Client: My target is a chalcone isomerase domain-containing protein from Pseudomonadota, and my binder is a 93-residue minibinder. What is the site like?

Target sequence: MSSRIVIALALMFSSTMVFARDVAGVTLPDSVTLGAKPALVLNGAGIRSKFFIKVYVGALYLPARTRDASVVLRNTGPVSMHMHFVHSEVSREKLVKAWNEGFEANLDAAERSRLGARIERFNKLFQTAHKGDVIRLDYLPGNGTAVTINNESRGVIEGEDFMQAWLRIWLGRQPADGDLKQGLLGLD

Starting binder: FNRERRGGLSLEEIEAIGEDLYEPFAAFLRARGYKRDTIEKGFNLLFQYILAPKNRRIRRRVRRKLARLSRRLRRDIAAKYPDVERRLARHRQ

Here is the predicted structure of the unmutated complex.
Amino acid sequence: MSSRIVIALALMFSSTMVFARDVAGVTLPDSVTLGAKPALVLNGAGIRSKFFIKVYVGALYLPARTRDASVVLRNTGPVSMHMHFVHSEVSREKLVKAWNEGFEANLDAAERSRLGARIERFNKLFQTAHKGDVIRLDYLPGNGTAVTINNESRGVIEGEDFMQAWLRIWLGRQPADGDLKQGLLGLD
Amino acid sequence: FNRERRGGLSLEEIEAIGEDLYEPFAAFLRARGYKRDTIEKGFNLLFQYILAPKNRRIRRRVRRKLARLSRRLRRDIAAKYPDVERRLARHRQ
């Protein structure tokens, strides 16, 4: 291999060594892999704030980037949503309350009835979150939504309809945080 | 331990006060047809302004953000929480 080819490859490696994004002191990888599937790319990220206190950094990973919420809400493929907690403590009760408020705000009565038992099982998978904790919602077609906390598996909730429902919490008509929705869509 | 004081209160005290005040605020605006993120944004700005330190730069920045809220939202908040309106009128700096 000629010296010019070796130098070019070294420069290419130097150019590609920056595969992360910092948001509110949290470093986010540009891509993640769910099992043996092709990598998901970072679509966007933002900050969930409550009472002007930063609670977590949200990051949405998709097979292909989009700025259109309706495209994400019709997703049938793999998707990953990460929550990087930056607040000292968010109690399990507050997390469950936030999940229920998000589902209530964005699901109609028929959807809530259909998903009710799965929402109850989902809520039981969470514990009090502390600064530095990472919650992941990882959907794979055929498997369902895997919930992990700090890389520990908590359980799996079946259904494409369940995955589309939890995407609405952030990207629906009544999102948890409008600025976070914009960030997740790359519109900031 | 990430702790910062706002108007002589710890972040823990601020969070507890916010939790106590939020639901009555949200229920009032929900009944008037406001969407969830609008209610939360309005509360966060209003609460931050009420608890703002005596730093004029910070207070001016929050006041500008409050002014960007719709006129209807500001009027509804002021009608329900007149103490906030009086505080805003006295601290126009």
């Amino acid at each position: 291999m000629s010296s010019r080819i070796v130098i070019a490859l070294a420069l290419m490696f130097s150019s590609t060594m920056v595969f992360a994004r910092d948001v509110a002191g949290v470093t986010l990888p540009d891509s993640v892999t769910l099992g043996a599937k092709p990598a998901l790319v970072l679509n966007g990220a933002g900050i969930r704030s409550k009472f002007f206190i930063k609670v977590y950094v949200g990051a949405l990973y998709l097979p292909a980037r989009t700025r259109d919420a309706s495209v994400v809400l019709r997703n049938t493929g793999p998707v990953s949503m990460h929550m990087h907690f930056v607040h000292s403590e968010v109690s399990r009760e507050k997390l469950v309350k936030a999940w229920n408020e998000g589902f209530e705000a964005n699901l109609d009565a028929a959807e809530r009835s259909r998903l009710g038992a799965r929402i109850e099982r989902f809520n039981k998978l969470f514990q009090t979150a502390h600064k530095g904790d990472v919650i992941r919602l990882d959907y794979l077609p055929g498997n369902g939504t895997a919930v992990t906390i700090n890389n520990e598996s908590r359980g799996v909730i079946e259904g494409e309809d369940f995955m589309q429902a939890w995407l609405r919490i952030w990207l629906g008509r009544q999102p948890a945080d409008g600025d976070l929705k914009q960030g997740l869509l790359g519109l900031d | 331990f990430n702790r910062e004081r706002r108007g002589g209160l710890s972040l823990e005290e601020i969070e507890a006060i916010g939790e106590d005040l939020y639901e009555p605020f949200a229920a009032f605006l929900r009944a008037r047809g406001y969407k969830r993120d609008t209610i939360e944004k309005g509360f966060n700005l209003l609460f931050q302004y009420i608890l703002a330190p005596k730093n004029r730069r910070i207070r001016r920045r929050v006041r500008r953000k409050l002014a960007r809220l719709s006129r209807r939202l500001r009027r509804d908040i002021a009608a329900k929480y007149p103490d906030v309106e009086r505080r805003l009128a006295r601290h126009r700096q």

Consultant: The site spans loops, strands and helices. The target's loop residues F51 and F52 offer aromatic surface, with I53 next to them. It also presents positive R48, K50 and K94, and a stretch from Q174 to D179 with an acidic end. Every structure and binding outcome here is computed rather than measured.

Client: For the first round, how does the binder swap F47L affect binding strength?

Consultant: Predicted strength is about the same, so the starting design remains the baseline, our best so far. In the binder's second helix, F47 rests against target F51 and F52. Leucine does likewise, suggesting that a ring is dispensable here.

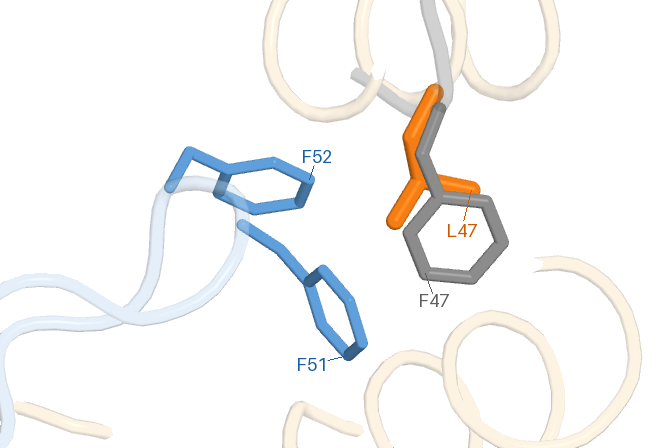
F47L beside target F51 and F52, with the old side chain gray, the new one orange and target residues blue. In every panel, a dashed line is a polar contact in that particular model; a bond that most other predictions lack is treated as absent in the text.

Client: If I try F43S, what do you anticipate?

Consultant: A predicted decline, so F43 stays. This second-helix ring lies against target F51, whereas the serine variant has no reliable modelled pose. A small polar group probably cannot replace that hydrophobic surface.

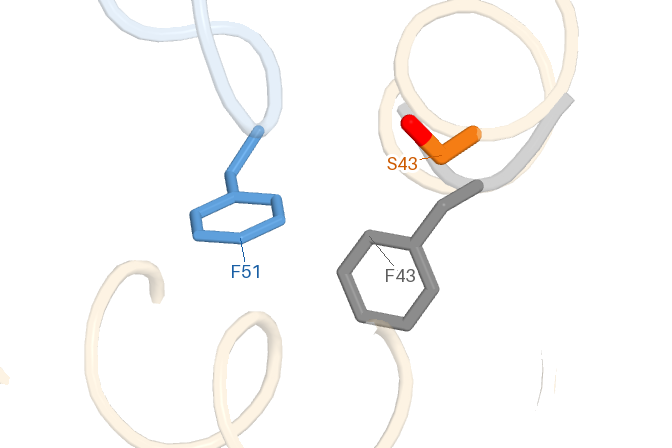
F43S with target F51.

Client: Which binds more tightly, K35D or the baseline?

Consultant: K35D, by prediction, and it becomes the baseline. The lysine, in a binder loop, only grazes target R173 and Q174. Aspartate just brushes Q174, and binder R36 loses its packing on target A176. Removing a positive charge near R173 may help, though such light contacts explain little.

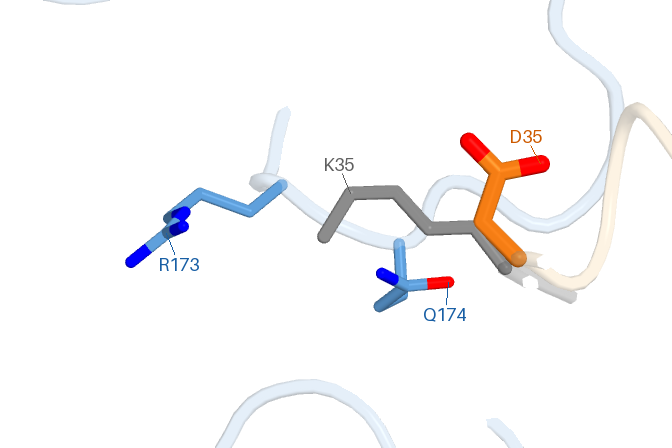
K35D with target R173 and Q174.

Client: Does E19R improve complementarity at the interface?

Consultant: No, predicted binding worsens sharply, and E19 stays. From the binder's first helix, the glutamate touches target F51 and forms a salt bridge with target K94. The arginine variant cannot be placed with confidence, plausibly because attraction to K94 becomes repulsion.

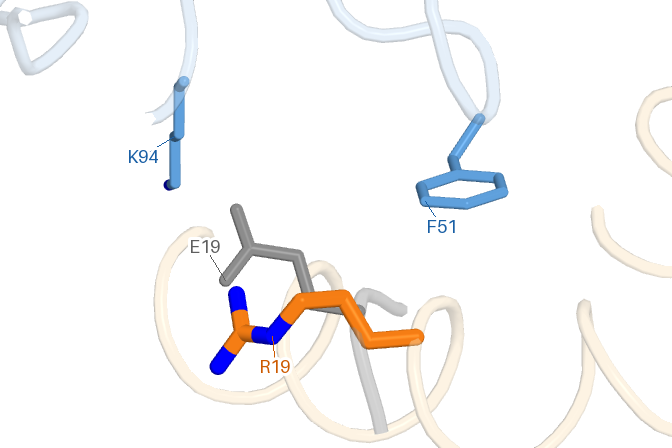
E19R with target F51 and K94.

Client: What is the impact of D37A, E40Y and K41E together?

Consultant: Computed binding strength decreases, so none is kept. In the baseline's second helix, D37 hydrogen-bonds to the target's G178 backbone, despite the like charge of target D177 nearby. Binder E40 and K41 form salt bridges with target R48 and D179, respectively. After the swaps, A37 and E41 have no stable contact, while Y40 leans on target K50 and F51. The lost polar links seem to outweigh a new bridge from binder E19 to target K50, but no single swap can be blamed.

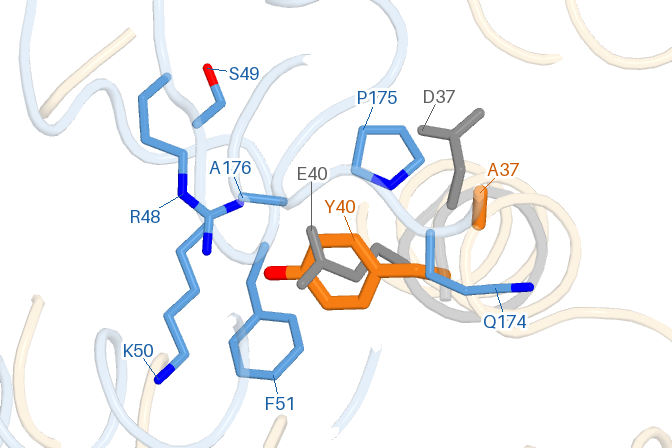
E40Y and D37A with target residues including R48, K50, F51 and Q174.

Client: What would you expect from N44M?

Consultant: Weaker predicted binding, leaving the baseline unchanged. N44, in the binder's second helix, sits against target F51 and hydrogen-bonds to its backbone. Methionine yields no dependable pose, and its longer side chain may not fit so near the target loop.

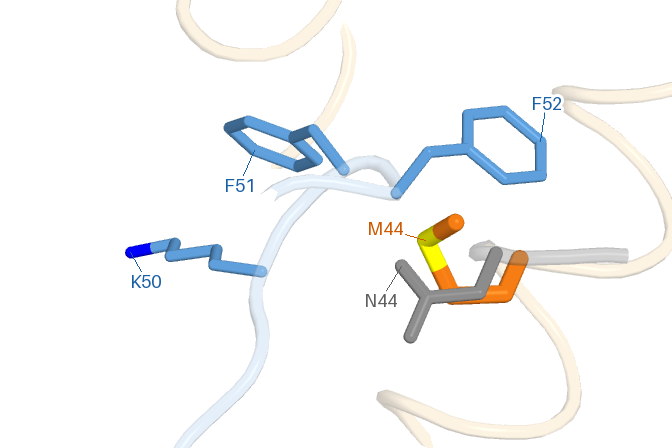
N44M with target K50, F51 and F52.

Client: Compare N44Y with the baseline. Which binds more tightly?

Consultant: The baseline, by a wide predicted margin, so it stands. Asparagine's contacts with target F51 again give way to an uncertain pose. A bulky ring faring so poorly suggests that space is tight.

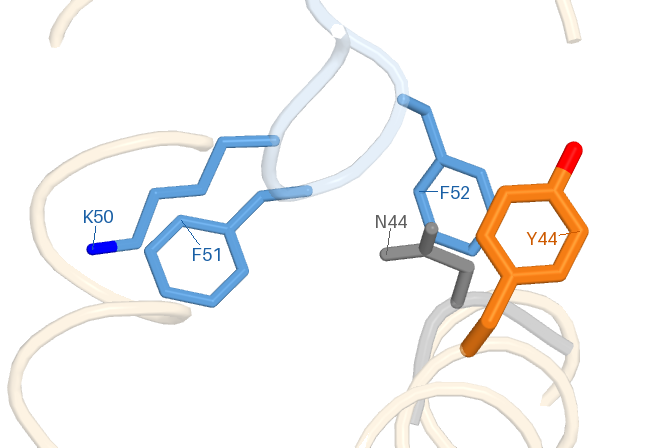
N44Y with target K50, F51 and F52.

Client: Does F43Y make a better match to the target?

Consultant: No, modelled binding worsens, and F43 is retained. Phenylalanine packs against target F51, but no trustworthy arrangement emerges with tyrosine. Its extra hydroxyl may be poorly accommodated in a nonpolar contact.

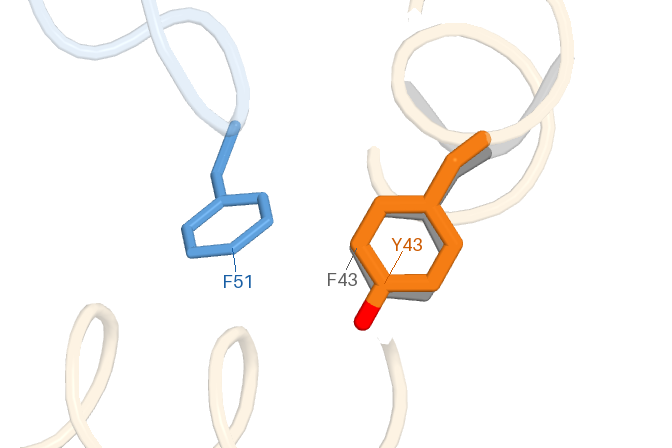
F43Y with target F51.

Client: What does N44G do to binding strength?

Consultant: Predicted strength increases greatly, and N44G joins K35D in the baseline. Glycine gives up the hydrogen bond to target F51 and only skims F51 and F52. Binder E40 now packs against target K50 and F51, binder K41 switches its salt bridge from target D179 to D177, and binder E19 leaves F51. Given the methionine and tyrosine results, I infer that removing the side chain lets the helix settle better against the target loop.

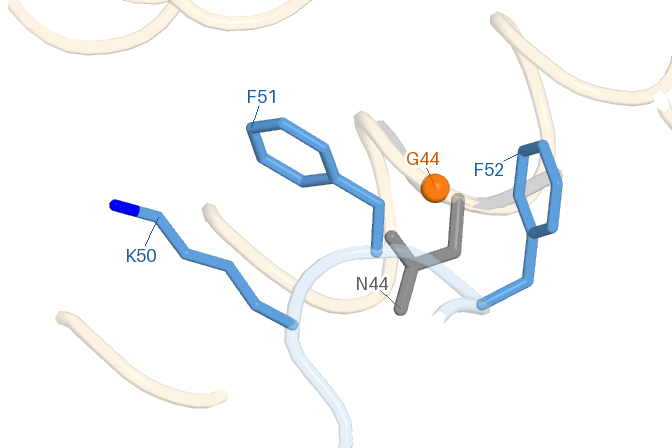
N44G with target K50, F51 and F52.

Client: If the next round is R5A, what do you anticipate?

Consultant: A decline in predicted binding, so R5 stays. Neither residue at this binder loop position contacts the target consistently, and binder K41 even regains its bridge to target D179. The contacts do not explain this result.

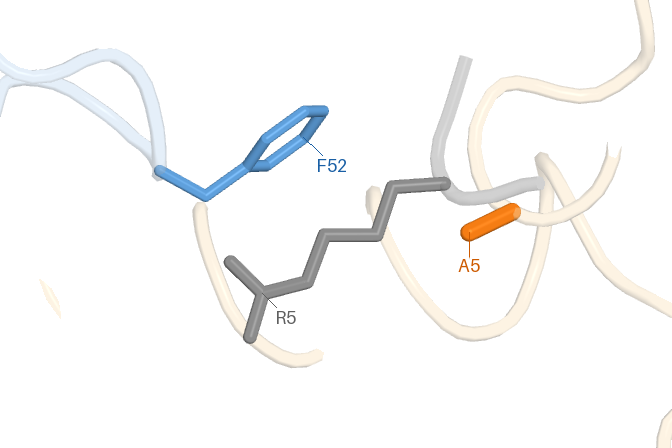
R5A with target F52.

Client: Which holds the target more tightly, the binder's Q48R variant or the baseline?

Consultant: The baseline is predicted to, and it carries on. Both side chains reach target F52 from the second helix, but with arginine, binder E40 loses its packing on target K50. Added positive charge may be unwelcome near that lysine.

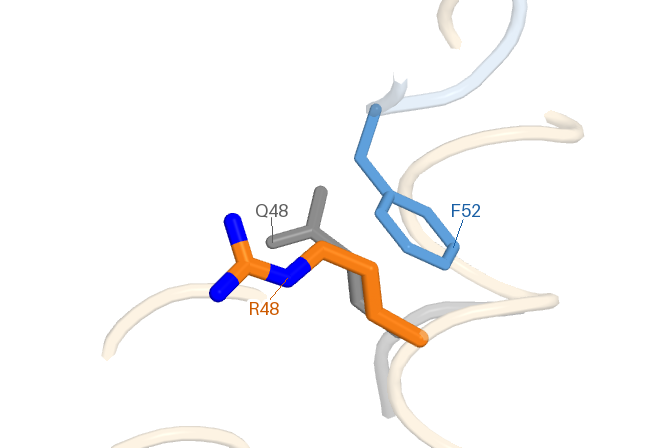
Q48R with target F52.

Client: Does R36I improve the fit?

Consultant: No, computed binding is far worse, so R36 remains. In the baseline, this second-helix arginine lies against target Q174 and hydrogen-bonds to the backbone of Q174 and P175, while its own backbone also bonds to Q174. Isoleucine touches target E101 instead, and binder E40 loses contact with target F51. A short, branched hydrocarbon cannot donate hydrogen bonds, which probably loosens this anchor.

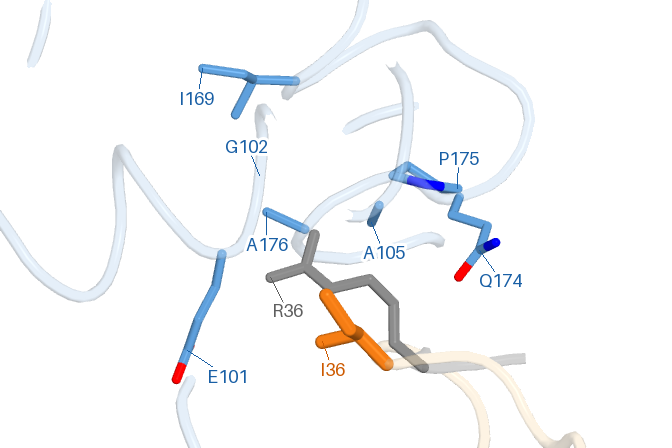
R36I with target residues including E101, A105, Q174 and P175.

Client: Identify the impact of A52S on binding strength.

Consultant: It decreases in the prediction, and the swap is dropped. Neither alanine nor serine in this binder loop has a lasting target contact, so the interface offers no clear reason.

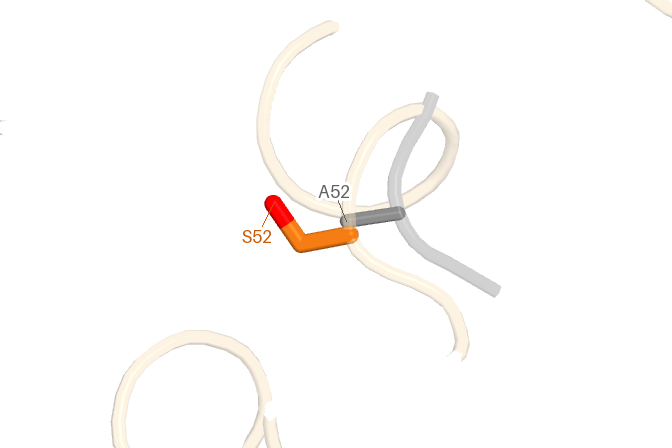
A52S, with no target residue close enough to be drawn.

Client: What would you expect from combining R5E, I14M and F43M?

Consultant: A large predicted decline, so the baseline holds. Binder position 5 still has no regular partner. Methionine at 14, in the first helix, meets target F52 as isoleucine does, and M43 keeps the contact with target F51. Elsewhere, binder E40 loses its packing on target K50 and F51, binder K41 trades target D177 for D179, and binder R36 comes near the like-charged target R48. The second helix may sit less favorably, but this round cannot separate the swaps' effects.

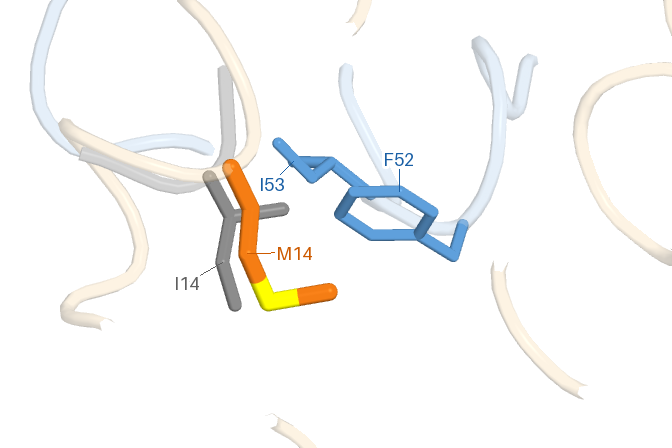
I14M with target F52 and I53.

Client: Compare a variant carrying R6Y, E12R and Y22W with the baseline. Which binds more tightly?

Consultant: The variant is predicted to, and all three swaps enter the baseline. Binder R6 in a loop and E12 in the first helix have no persistent contacts going into this round. Now Y6 rests on target F52, and R12 forms a salt bridge with target E89. W22, also in the first helix, meets target F51 as tyrosine does, with a larger ring system. Aromatic packing and charge pairing could both help, but their shares are unknown.

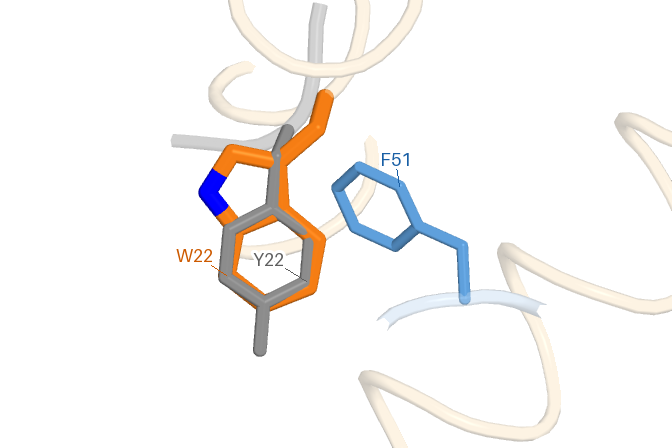
Y22W with target F51.

Client: Does E15M improve complementarity?

Consultant: Yes, predicted binding improves, making this the baseline. In the binder's first helix, E15 touches target I53, hydrogen-bonds to H87 and bridges to K94. Methionine exchanges the polar links for packing across target K50, F51 and I53. Binder E19 gains packing on target F51 and K94, while binder F47 loses target F52. A flexible nonpolar chain may suit this patch because it avoids the cost of burying a charge.

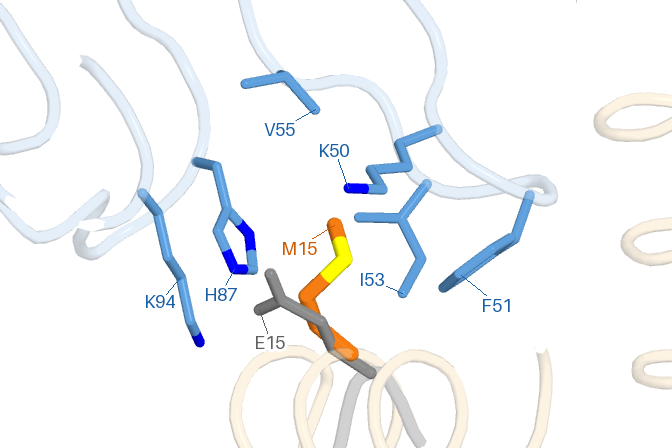
E15M with target residues including K50, F51, I53, H87 and K94.

Client: How do M15E, E19D and W22Y together affect binding strength?

Consultant: Modelled strength decreases, so none is adopted. Binder E15 regains its hydrogen bond to target H87 but lacks methionine's packing. The shorter D19 keeps the salt bridge to target K94, losing the one to K50 and the packing on F51 and K94. Y22 still meets target F51. Binder L11 and F47 gain contacts, while I14 and D37 lose some. Reversing E15M probably contributes, given the previous round, but the other swaps are not isolated.

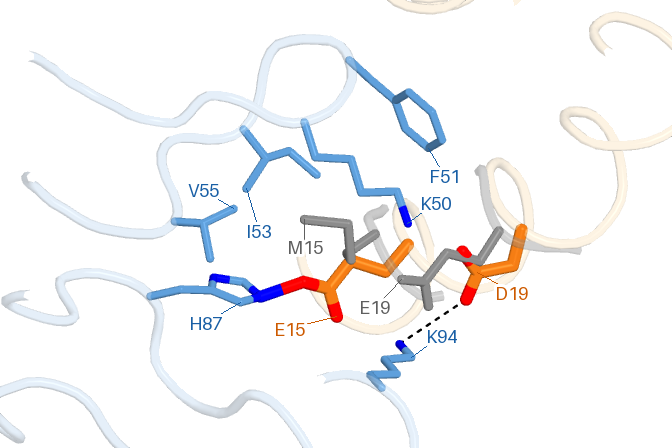
M15E and E19D with target residues including K50, F51, I53, H87 and K94.

Client: Which design ranks best overall?

Consultant: The one carrying R6Y, E12R, E15M, Y22W, K35D and N44G. It is predicted to bind far better than the start, with a confidently modelled interface.

Its sequence: FNRERYGGLSLREIMAIGEDLWEPFAAFLRARGYDRDTIEKGFGLLFQYILAPKNRRIRRRVRRKLARLSRRLRRDIAAKYPDVERRLARHRQ

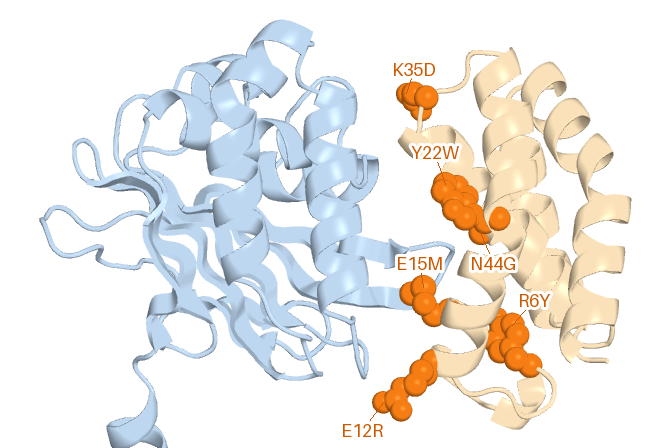
The whole final complex, with the target pale blue, the binder pale orange and side chains that differ from the start as orange spheres.

Client: So what does this target want from a binder?

Consultant: The predictions favor a largely hydrophobic cradle around target F51, F52 and I53. Binder M15, W22 and F43 cover F51, while binder Y6, I14, Q48 and L51 surround F52, and binder L11, I14 and M15 meet I53. They favor phenylalanine at binder position 43, methionine over glutamate at 15, and glycine at 44, while 47 tolerates leucine.

Around that core, they favor matched charges: binder E19 with target K50 and K94, binder E40 with target R48, and binder K41 with target D177 and D179. Binder R36 lies against target A105 and Q174, binder D37 bonds to the target's G178 backbone, and aspartate is preferred to lysine at binder position 35.

In the binder, the predictions argue against a positive charge at 19, isoleucine at 36, hydroxyl-bearing side chains at 43, bulk at 44 and arginine at 48. They also favor keeping binder R5 and A52, although neither has a steady hold on the target.